Side-chain preferences of a minibinder against a YhcH/YjgK/YiaL family protein

The target was a bacterial YhcH/YjgK/YiaL family protein, or possibly one domain of it.

Target sequence: MIYGALGDIEEYRGMLKGLDVLIDWLEENDPAELEVGSHPILGDKVYANVMAPTTRSEAEAHYETHQRYHDLQIDVEGREAFKVATGSLTPVQEFDEKDDYDLVDSDASIAGDLADDKFALFVAGEPHMPTLEFSGDGAQPVKKICFKLLADAYWEE

Starting minibinder sequence: GKISKEDAKALMGYFPSSSYMVLSDIRNVLKELLKYRLVEEGYYEEGDEELEELAEEKADEFLEEVKEYGDSISISKAKEIIVEKVDEFIESQ

All structures and outcomes described here were computed, and none was confirmed by experiment.

The first step put tyrosine in place of the binder's Lys9, tryptophan in place of Pro16 and tyrosine in place of Ser24. Lys9 had formed a salt bridge with target Glu35, Pro16 had rested against target Arg56 and Thr131, and Ser24 had hydrogen-bonded to target Glu60. Following these edits, predicted binding was weaker, and the starting design remained the incumbent, the best design so far. The variant could not be placed reliably, so the cause was unresolved.

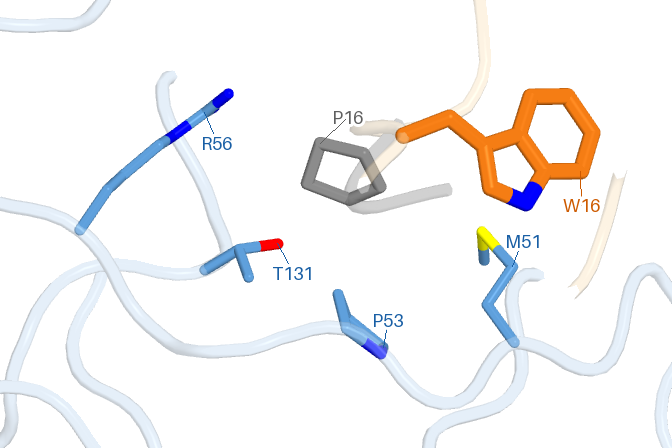
Tryptophan in place of Pro16, with the old side chain gray, the new one orange, and target Met51, Pro53, Arg56 and Thr131 blue. These views use one predicted model apiece and draw its polar contacts as dashes; a bond that most other predictions lack is treated as absent in the text.

The second step put glutamine in place of Phe15, a loop residue that grazed target Met51 and Pro53. Against the incumbent, the variant was predicted to bind far better, and it was carried forward. Gln15 settled against target Met51, suggesting that a slimmer, flexible side chain suited this site better than a rigid ring.

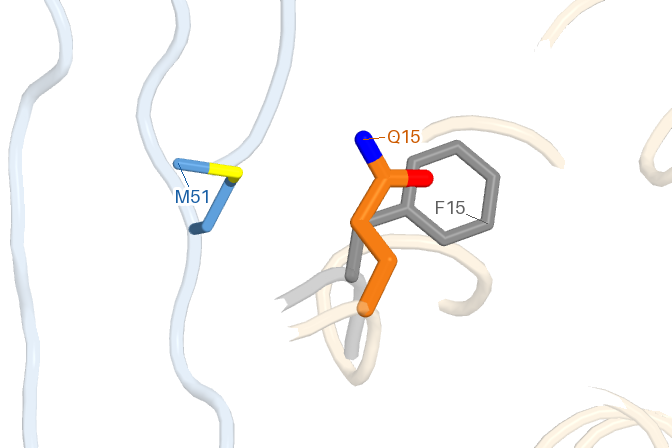
Glutamine in place of Phe15, beside target Met51.

The third step put leucine in place of both Ala10 and Tyr14, and threonine in place of Ser72. In the first helix, Ala10 had no steady contact and Tyr14 brushed target Pro53; on the second strand, Ser72 just reached target Gln93 and Leu103. The computed result was an improvement, and all three edits were kept. Thr72 hydrogen-bonded to target Gln93 and lay against Leu103, while neither leucine engaged the target steadily. This made threonine a plausible contributor, though its effect was not isolated.

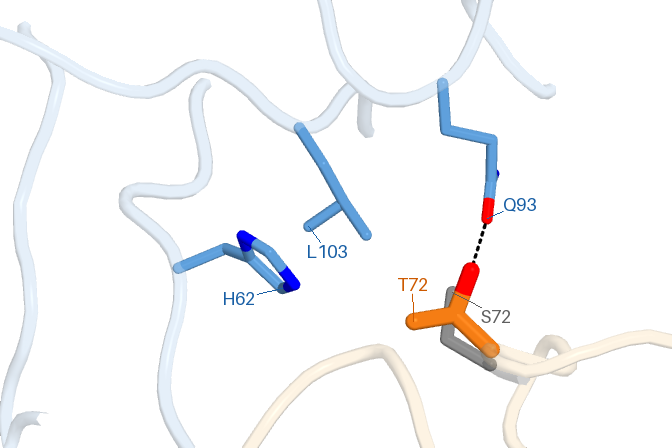
Threonine in place of Ser72, with target His62, Gln93 and Leu103.

The fourth step put arginine in place of Pro16, now in light contact with target Met51, Pro53 and Arg56, and isoleucine in place of Asp25, which formed a salt bridge with that arginine. Modelling suggested that the pair greatly hindered recognition, and it was dropped. No dependable arrangement emerged, but removing an acid while adding positive charge near target Arg56 may have been unfavorable.

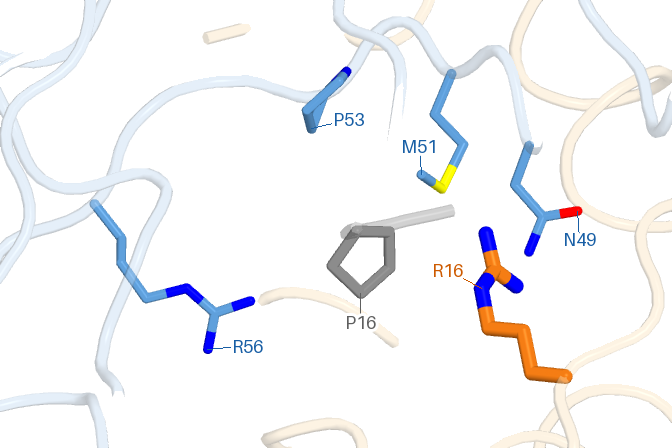
Arginine in place of Pro16, overlaid on the incumbent's pose, with target Met51, Pro53 and Arg56.

The fifth step put valine in place of Leu10, which had no steady partner, and arginine in place of Thr72, which contacted target Gln93 and Leu103. After these edits the target was expected to be bound better, and the variant became the incumbent. Arg72 preserved both contacts, and binder Ser17 gained packing against target Pro53, although binder Ser74 lost a backbone hydrogen bond. These shifts did not clearly explain the gain.

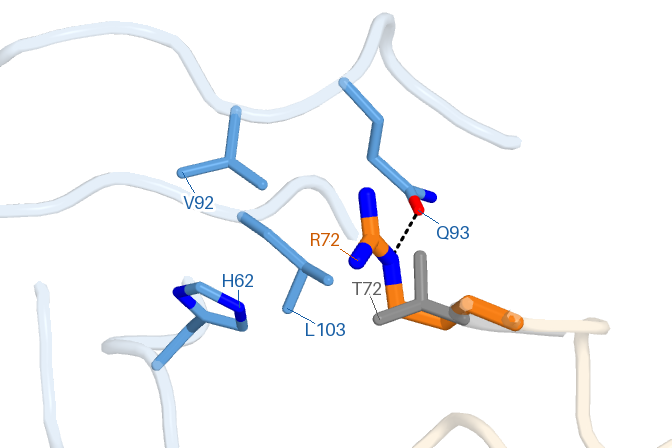
Arginine in place of Thr72, with target His62, Val92, Gln93 and Leu103.

The sixth step put tyrosine in place of Ser76, a fourth-helix residue that touched target Lys98 and hydrogen-bonded to Asp99 through both backbone and side chain. Predicted binding fell below that of the incumbent, which stood. Tyr76 merely leaned on target Asp99; binder Ile75 lost its backbone bond to that residue, and binder Glu80 its salt bridge to target Lys98. The ring was probably too large to let the helix approach closely.

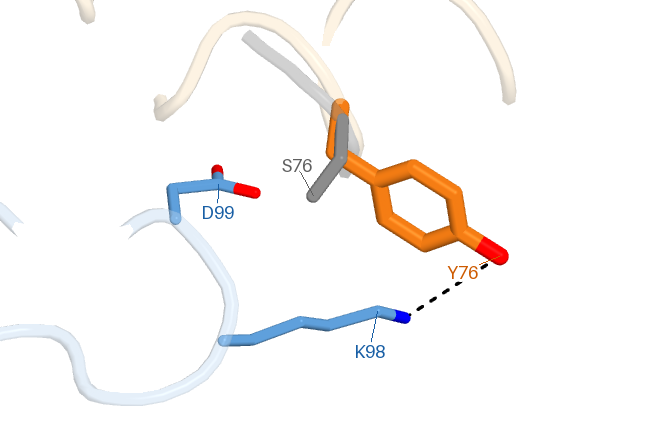
Tyrosine in place of Ser76, with target Lys98 and Asp99.

The seventh step put tryptophan in place of Tyr20, which extended from the first strand onto target Tyr101 and Leu103. The prediction amounted to a neutral change, and the edit was not adopted. Trp20 retained both contacts and added target Glu64, suggesting that either aromatic ring covered this patch adequately.

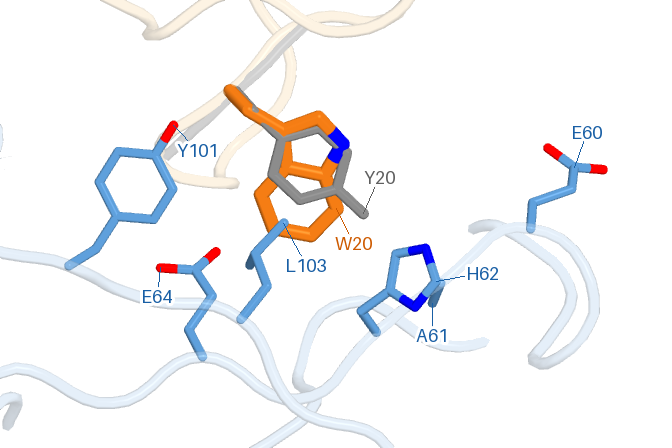
Tryptophan in place of Tyr20, with target Glu64, Tyr101 and Leu103.

The eighth step put leucine in place of Gly13, valine in place of Ser17 and lysine in place of Ser76. Gly13 had skimmed target Val36 and Ala52, while Ser17 and Ser76 had hydrogen-bonded to target Thr131 and Asp99, respectively. The model indicated severely impaired recognition, and the incumbent stayed. The variant's position was uncertain, but crowding at position 13 or the loss of either hydroxyl could have contributed.

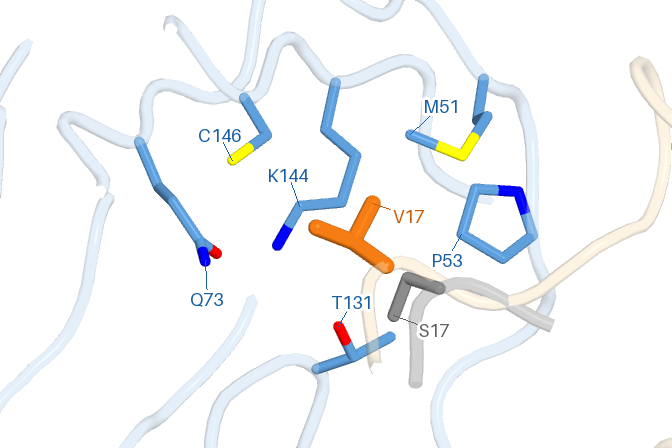
Valine in place of Ser17, with target Met51, Pro53, Thr131 and Lys144.

The ninth step put glutamine in place of Met12, which lay across target Val36, Gly37, Ser38 and Met51, and alanine in place of Pro16, loosely touching target Met51, Pro53 and Arg56. With these edits, predicted binding was far weaker, and neither was kept. Gln12 hydrogen-bonded to the target backbone at Gly37 and Val50, and the Ala16 backbone to target Thr131, but binder Ser17 lost its hold on target Met51, Pro53 and Thr131. The new bonds apparently did not compensate for a rearranged loop.

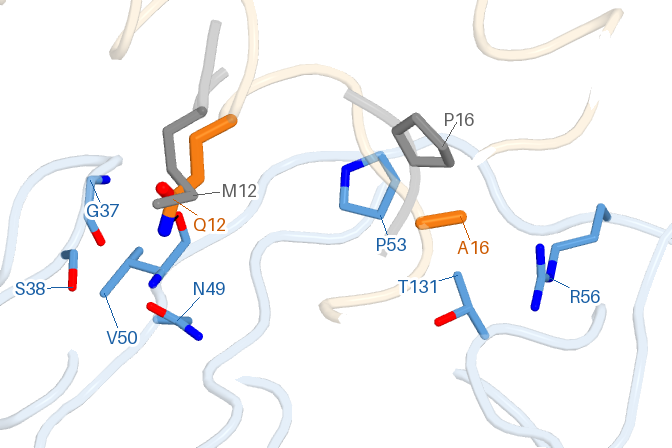
Glutamine in place of Met12 and alanine in place of Pro16, with target Gly37, Val50, Arg56 and Thr131.

The tenth step put phenylalanine in place of Met12, on the surface around target Gly37, and asparagine in place of Ser76, the partner of target Asp99. The variant was computed to bind worse than the incumbent and was set aside. Phe12 met target Gly37, Asn49 and Met51, but Asn76 scarcely reached target Asp99, and binder Ser74 lost its bond there. Loosening around that aspartate was one possible cause.

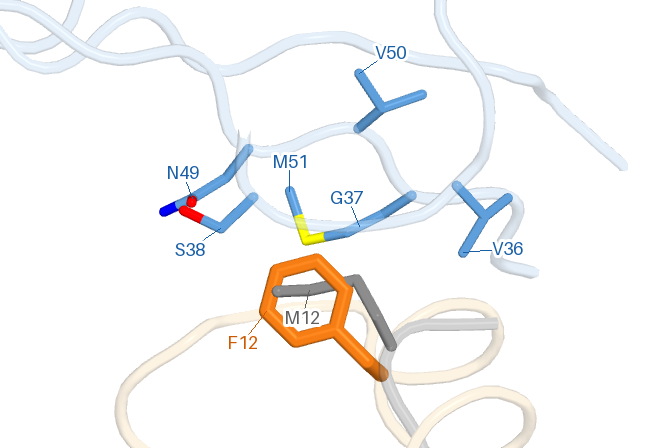
Phenylalanine in place of Met12, with target Gly37, Asn49 and Met51.

The eleventh step put tyrosine in place of Asp25, which paired with target Arg56, and glutamine in place of Ile75, whose backbone bonded to target Asp99. The predicted result was a large setback, leaving the incumbent unchanged. Without a trustworthy pose, the loss of the acid could not be distinguished from the loss of the hydrophobic side chain.

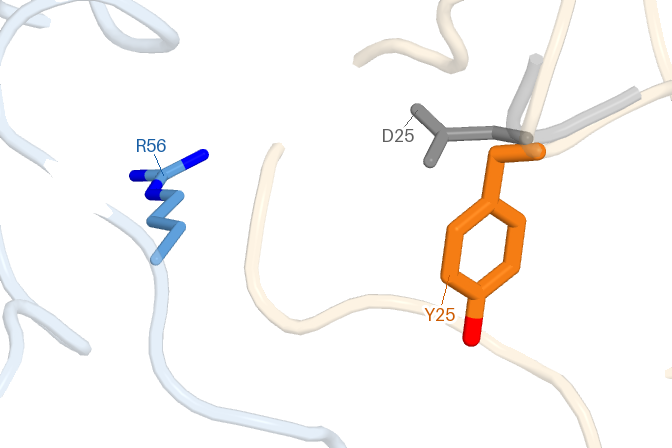
Tyrosine in place of Asp25, beside target Arg56.

The twelfth step put glutamate in place of Ala8, which made no steady contact, and asparagine in place of Ser17, which sat against target Met51, Pro53 and Lys144 and bonded to Thr131. Modelling suggested enhanced recognition, and both edits were carried forward. Glu8 found no lasting partner, whereas Asn17 hydrogen-bonded to target Gln73 as well as Thr131. Its longer amide may have helped by bridging the two, although it was not tested alone.

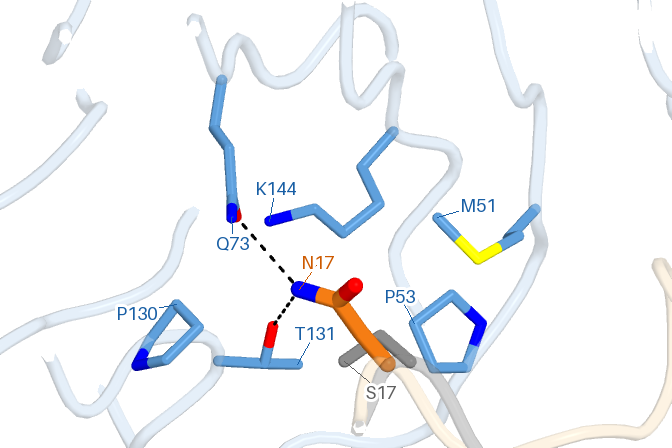
Asparagine in place of Ser17, with target Pro53, Gln73, Thr131 and Lys144.

The thirteenth step put histidine in place of Ile75, which now both packed against target Asp99 and bonded to it through the backbone. Following this edit, the target was predicted to be bound far worse, and isoleucine was retained. His75 kept the backbone bond but lost the packing. A branched aliphatic side chain probably seated this helix better, though the small contact change hardly explained so large a loss.

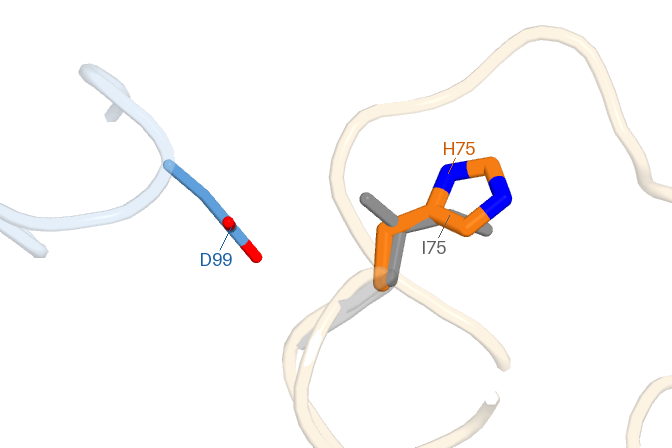
Histidine in place of Ile75, beside target Asp99.

The fourteenth step put glutamate in place of Pro16 and tyrosine in place of Asp25; the old residues had respectively brushed and formed a salt bridge with target Arg56. Compared with the incumbent, modelled binding was much poorer, and the pair was discarded. Glu16 took over the salt bridge, Tyr25 only grazed target Pro53 and Thr54, and binder Asn17 lost its bond to target Gln73. Relocating the charge apparently could not reproduce the earlier geometry.

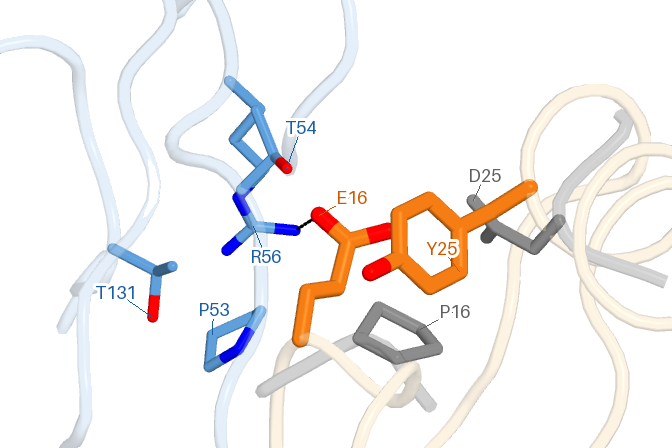
Glutamate in place of Pro16 and tyrosine in place of Asp25, with target Pro53, Thr54, Arg56 and Thr131.

The fifteenth step put leucine in place of Asp25, the partner of target Arg56, and histidine in place of Arg72, which contacted target Gln93 and Leu103. The computed outcome was a major setback, and the incumbent held. No reliable complex was obtained; leucine's inability to form a salt bridge offered one explanation, but histidine may also have contributed.

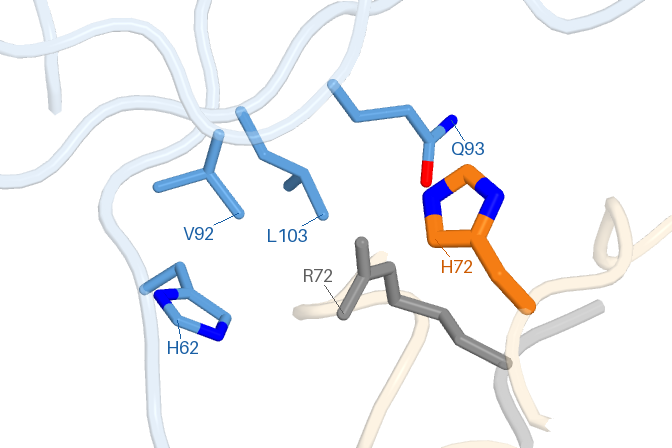
Histidine in place of Arg72, overlaid on the incumbent's pose, with target Gln93 and Leu103.

The sixteenth step put phenylalanine in place of Met12, now against target Gly37, Ser38 and Asn49, and lysine in place of Tyr20, which covered target Tyr101 and Leu103. The model pointed to sharply reduced recognition, and neither edit was kept. Phe12 added target Met51, but Lys20 lost target Tyr101, and binder Asn17 disengaged from target Pro53 and Thr131. Both the missing ring at position 20 and the extra bulk at position 12 may have mattered.

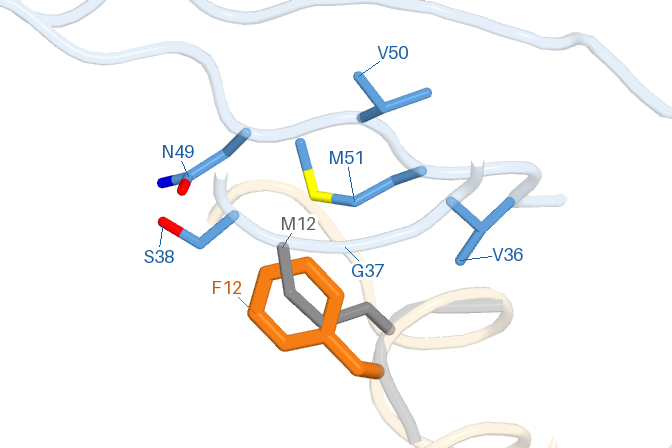
Phenylalanine in place of Met12, with target Gly37, Ser38, Asn49 and Met51.

The seventeenth step put glutamine in place of Met12, alanine in place of Gly13 and glycine in place of Asn17. Met12 had covered target Gly37, Ser38 and Asn49, Gly13 had skimmed target Val36 and Ala52, and Asn17 had bridged target Gln73 and Thr131. Afterwards, expected binding was far weaker, and the incumbent remained. Gln12 bonded to the backbone of target Val50, Ala13 added nothing, and Gly17 offered only a backbone bond to target Thr131. Losing the asparagine side chain plausibly explained part of the decline.

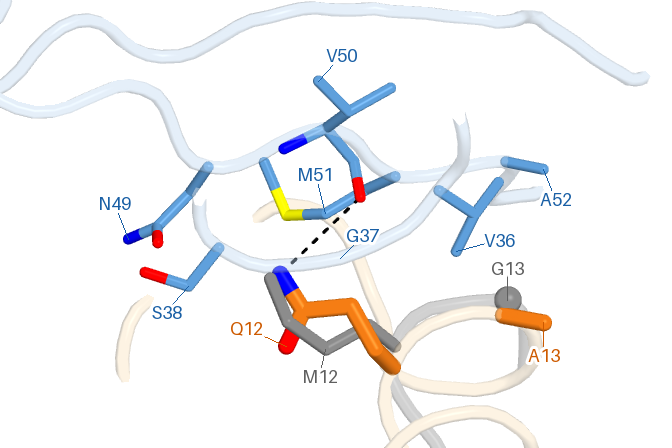
Glutamine in place of Met12 and alanine in place of Gly13, with target Val36, Gly37, Val50 and Ala52.

The eighteenth step put aspartate in place of Ser19, which hydrogen-bonded to target Glu64 and touched Tyr101, and alanine in place of Ile75, which held target Asp99. The variant was predicted to bind far worse than the incumbent and was rejected. Asp19 brought negative charge close to target Glu64, and Ala75 had no steady contact. Repulsion and lost packing were both likely costs.

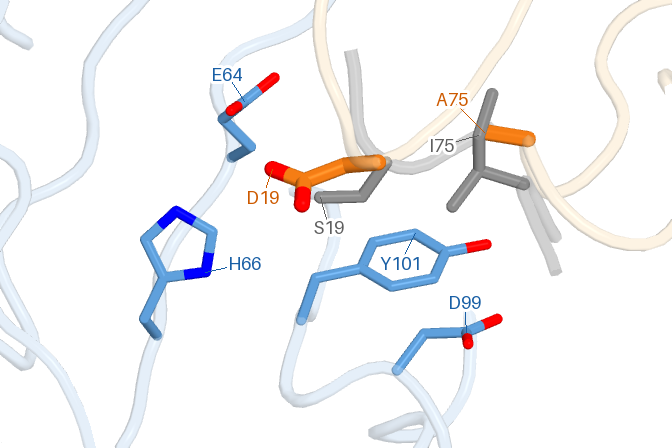
Aspartate in place of Ser19 and alanine in place of Ile75, with target Glu64, Asp99 and Tyr101.

The highest-ranked design was that of the twelfth step, differing from the start by Glu8, Val10, Leu14, Gln15, Asn17 and Arg72. Its interface was modelled with confidence, and its predicted binding was far better than that of the starting design.

Final sequence: GKISKEDEKVLMGLQPNSSYMVLSDIRNVLKELLKYRLVEEGYYEEGDEELEELAEEKADEFLEEVKEYGDRISISKAKEIIVEKVDEFIESQ

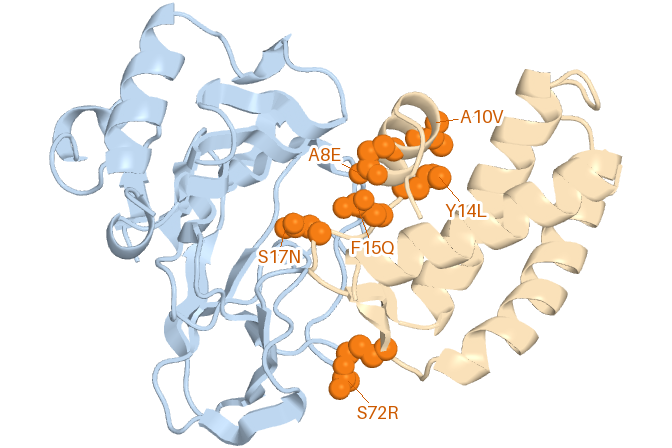
The final complex, with the target pale blue, the binder pale orange and side chains differing from the start as orange spheres.

The predictions favored a binder that complemented the target's charged residues: Lys9 opposite target Glu35, Asp25 opposite target Arg56, and a neutral hydrogen-bond donor, Ser19, beside target Glu64. Around target Asp99 they favored the small hydroxyls of binder Ser74 and Ser76 flanking the aliphatic Ile75. In the binder's loop, glutamine was strongly preferred to phenylalanine at position 15, and the best design used Asn17 to reach target Gln73 and Thr131. Further packing came from a flexible Met12 near target Gly37, tyrosine or tryptophan at position 20 over target Tyr101 and Leu103, and Arg72, which also bonded to target Gln93.

The predictions disfavored histidine at binder position 75 and tyrosine at position 76, each tested alone. Every variant that replaced Met12, Gly13, Pro16 or Asp25, or put an acid at position 19, also ranked lower, so these changes appeared best avoided, although each was seen only alongside other edits.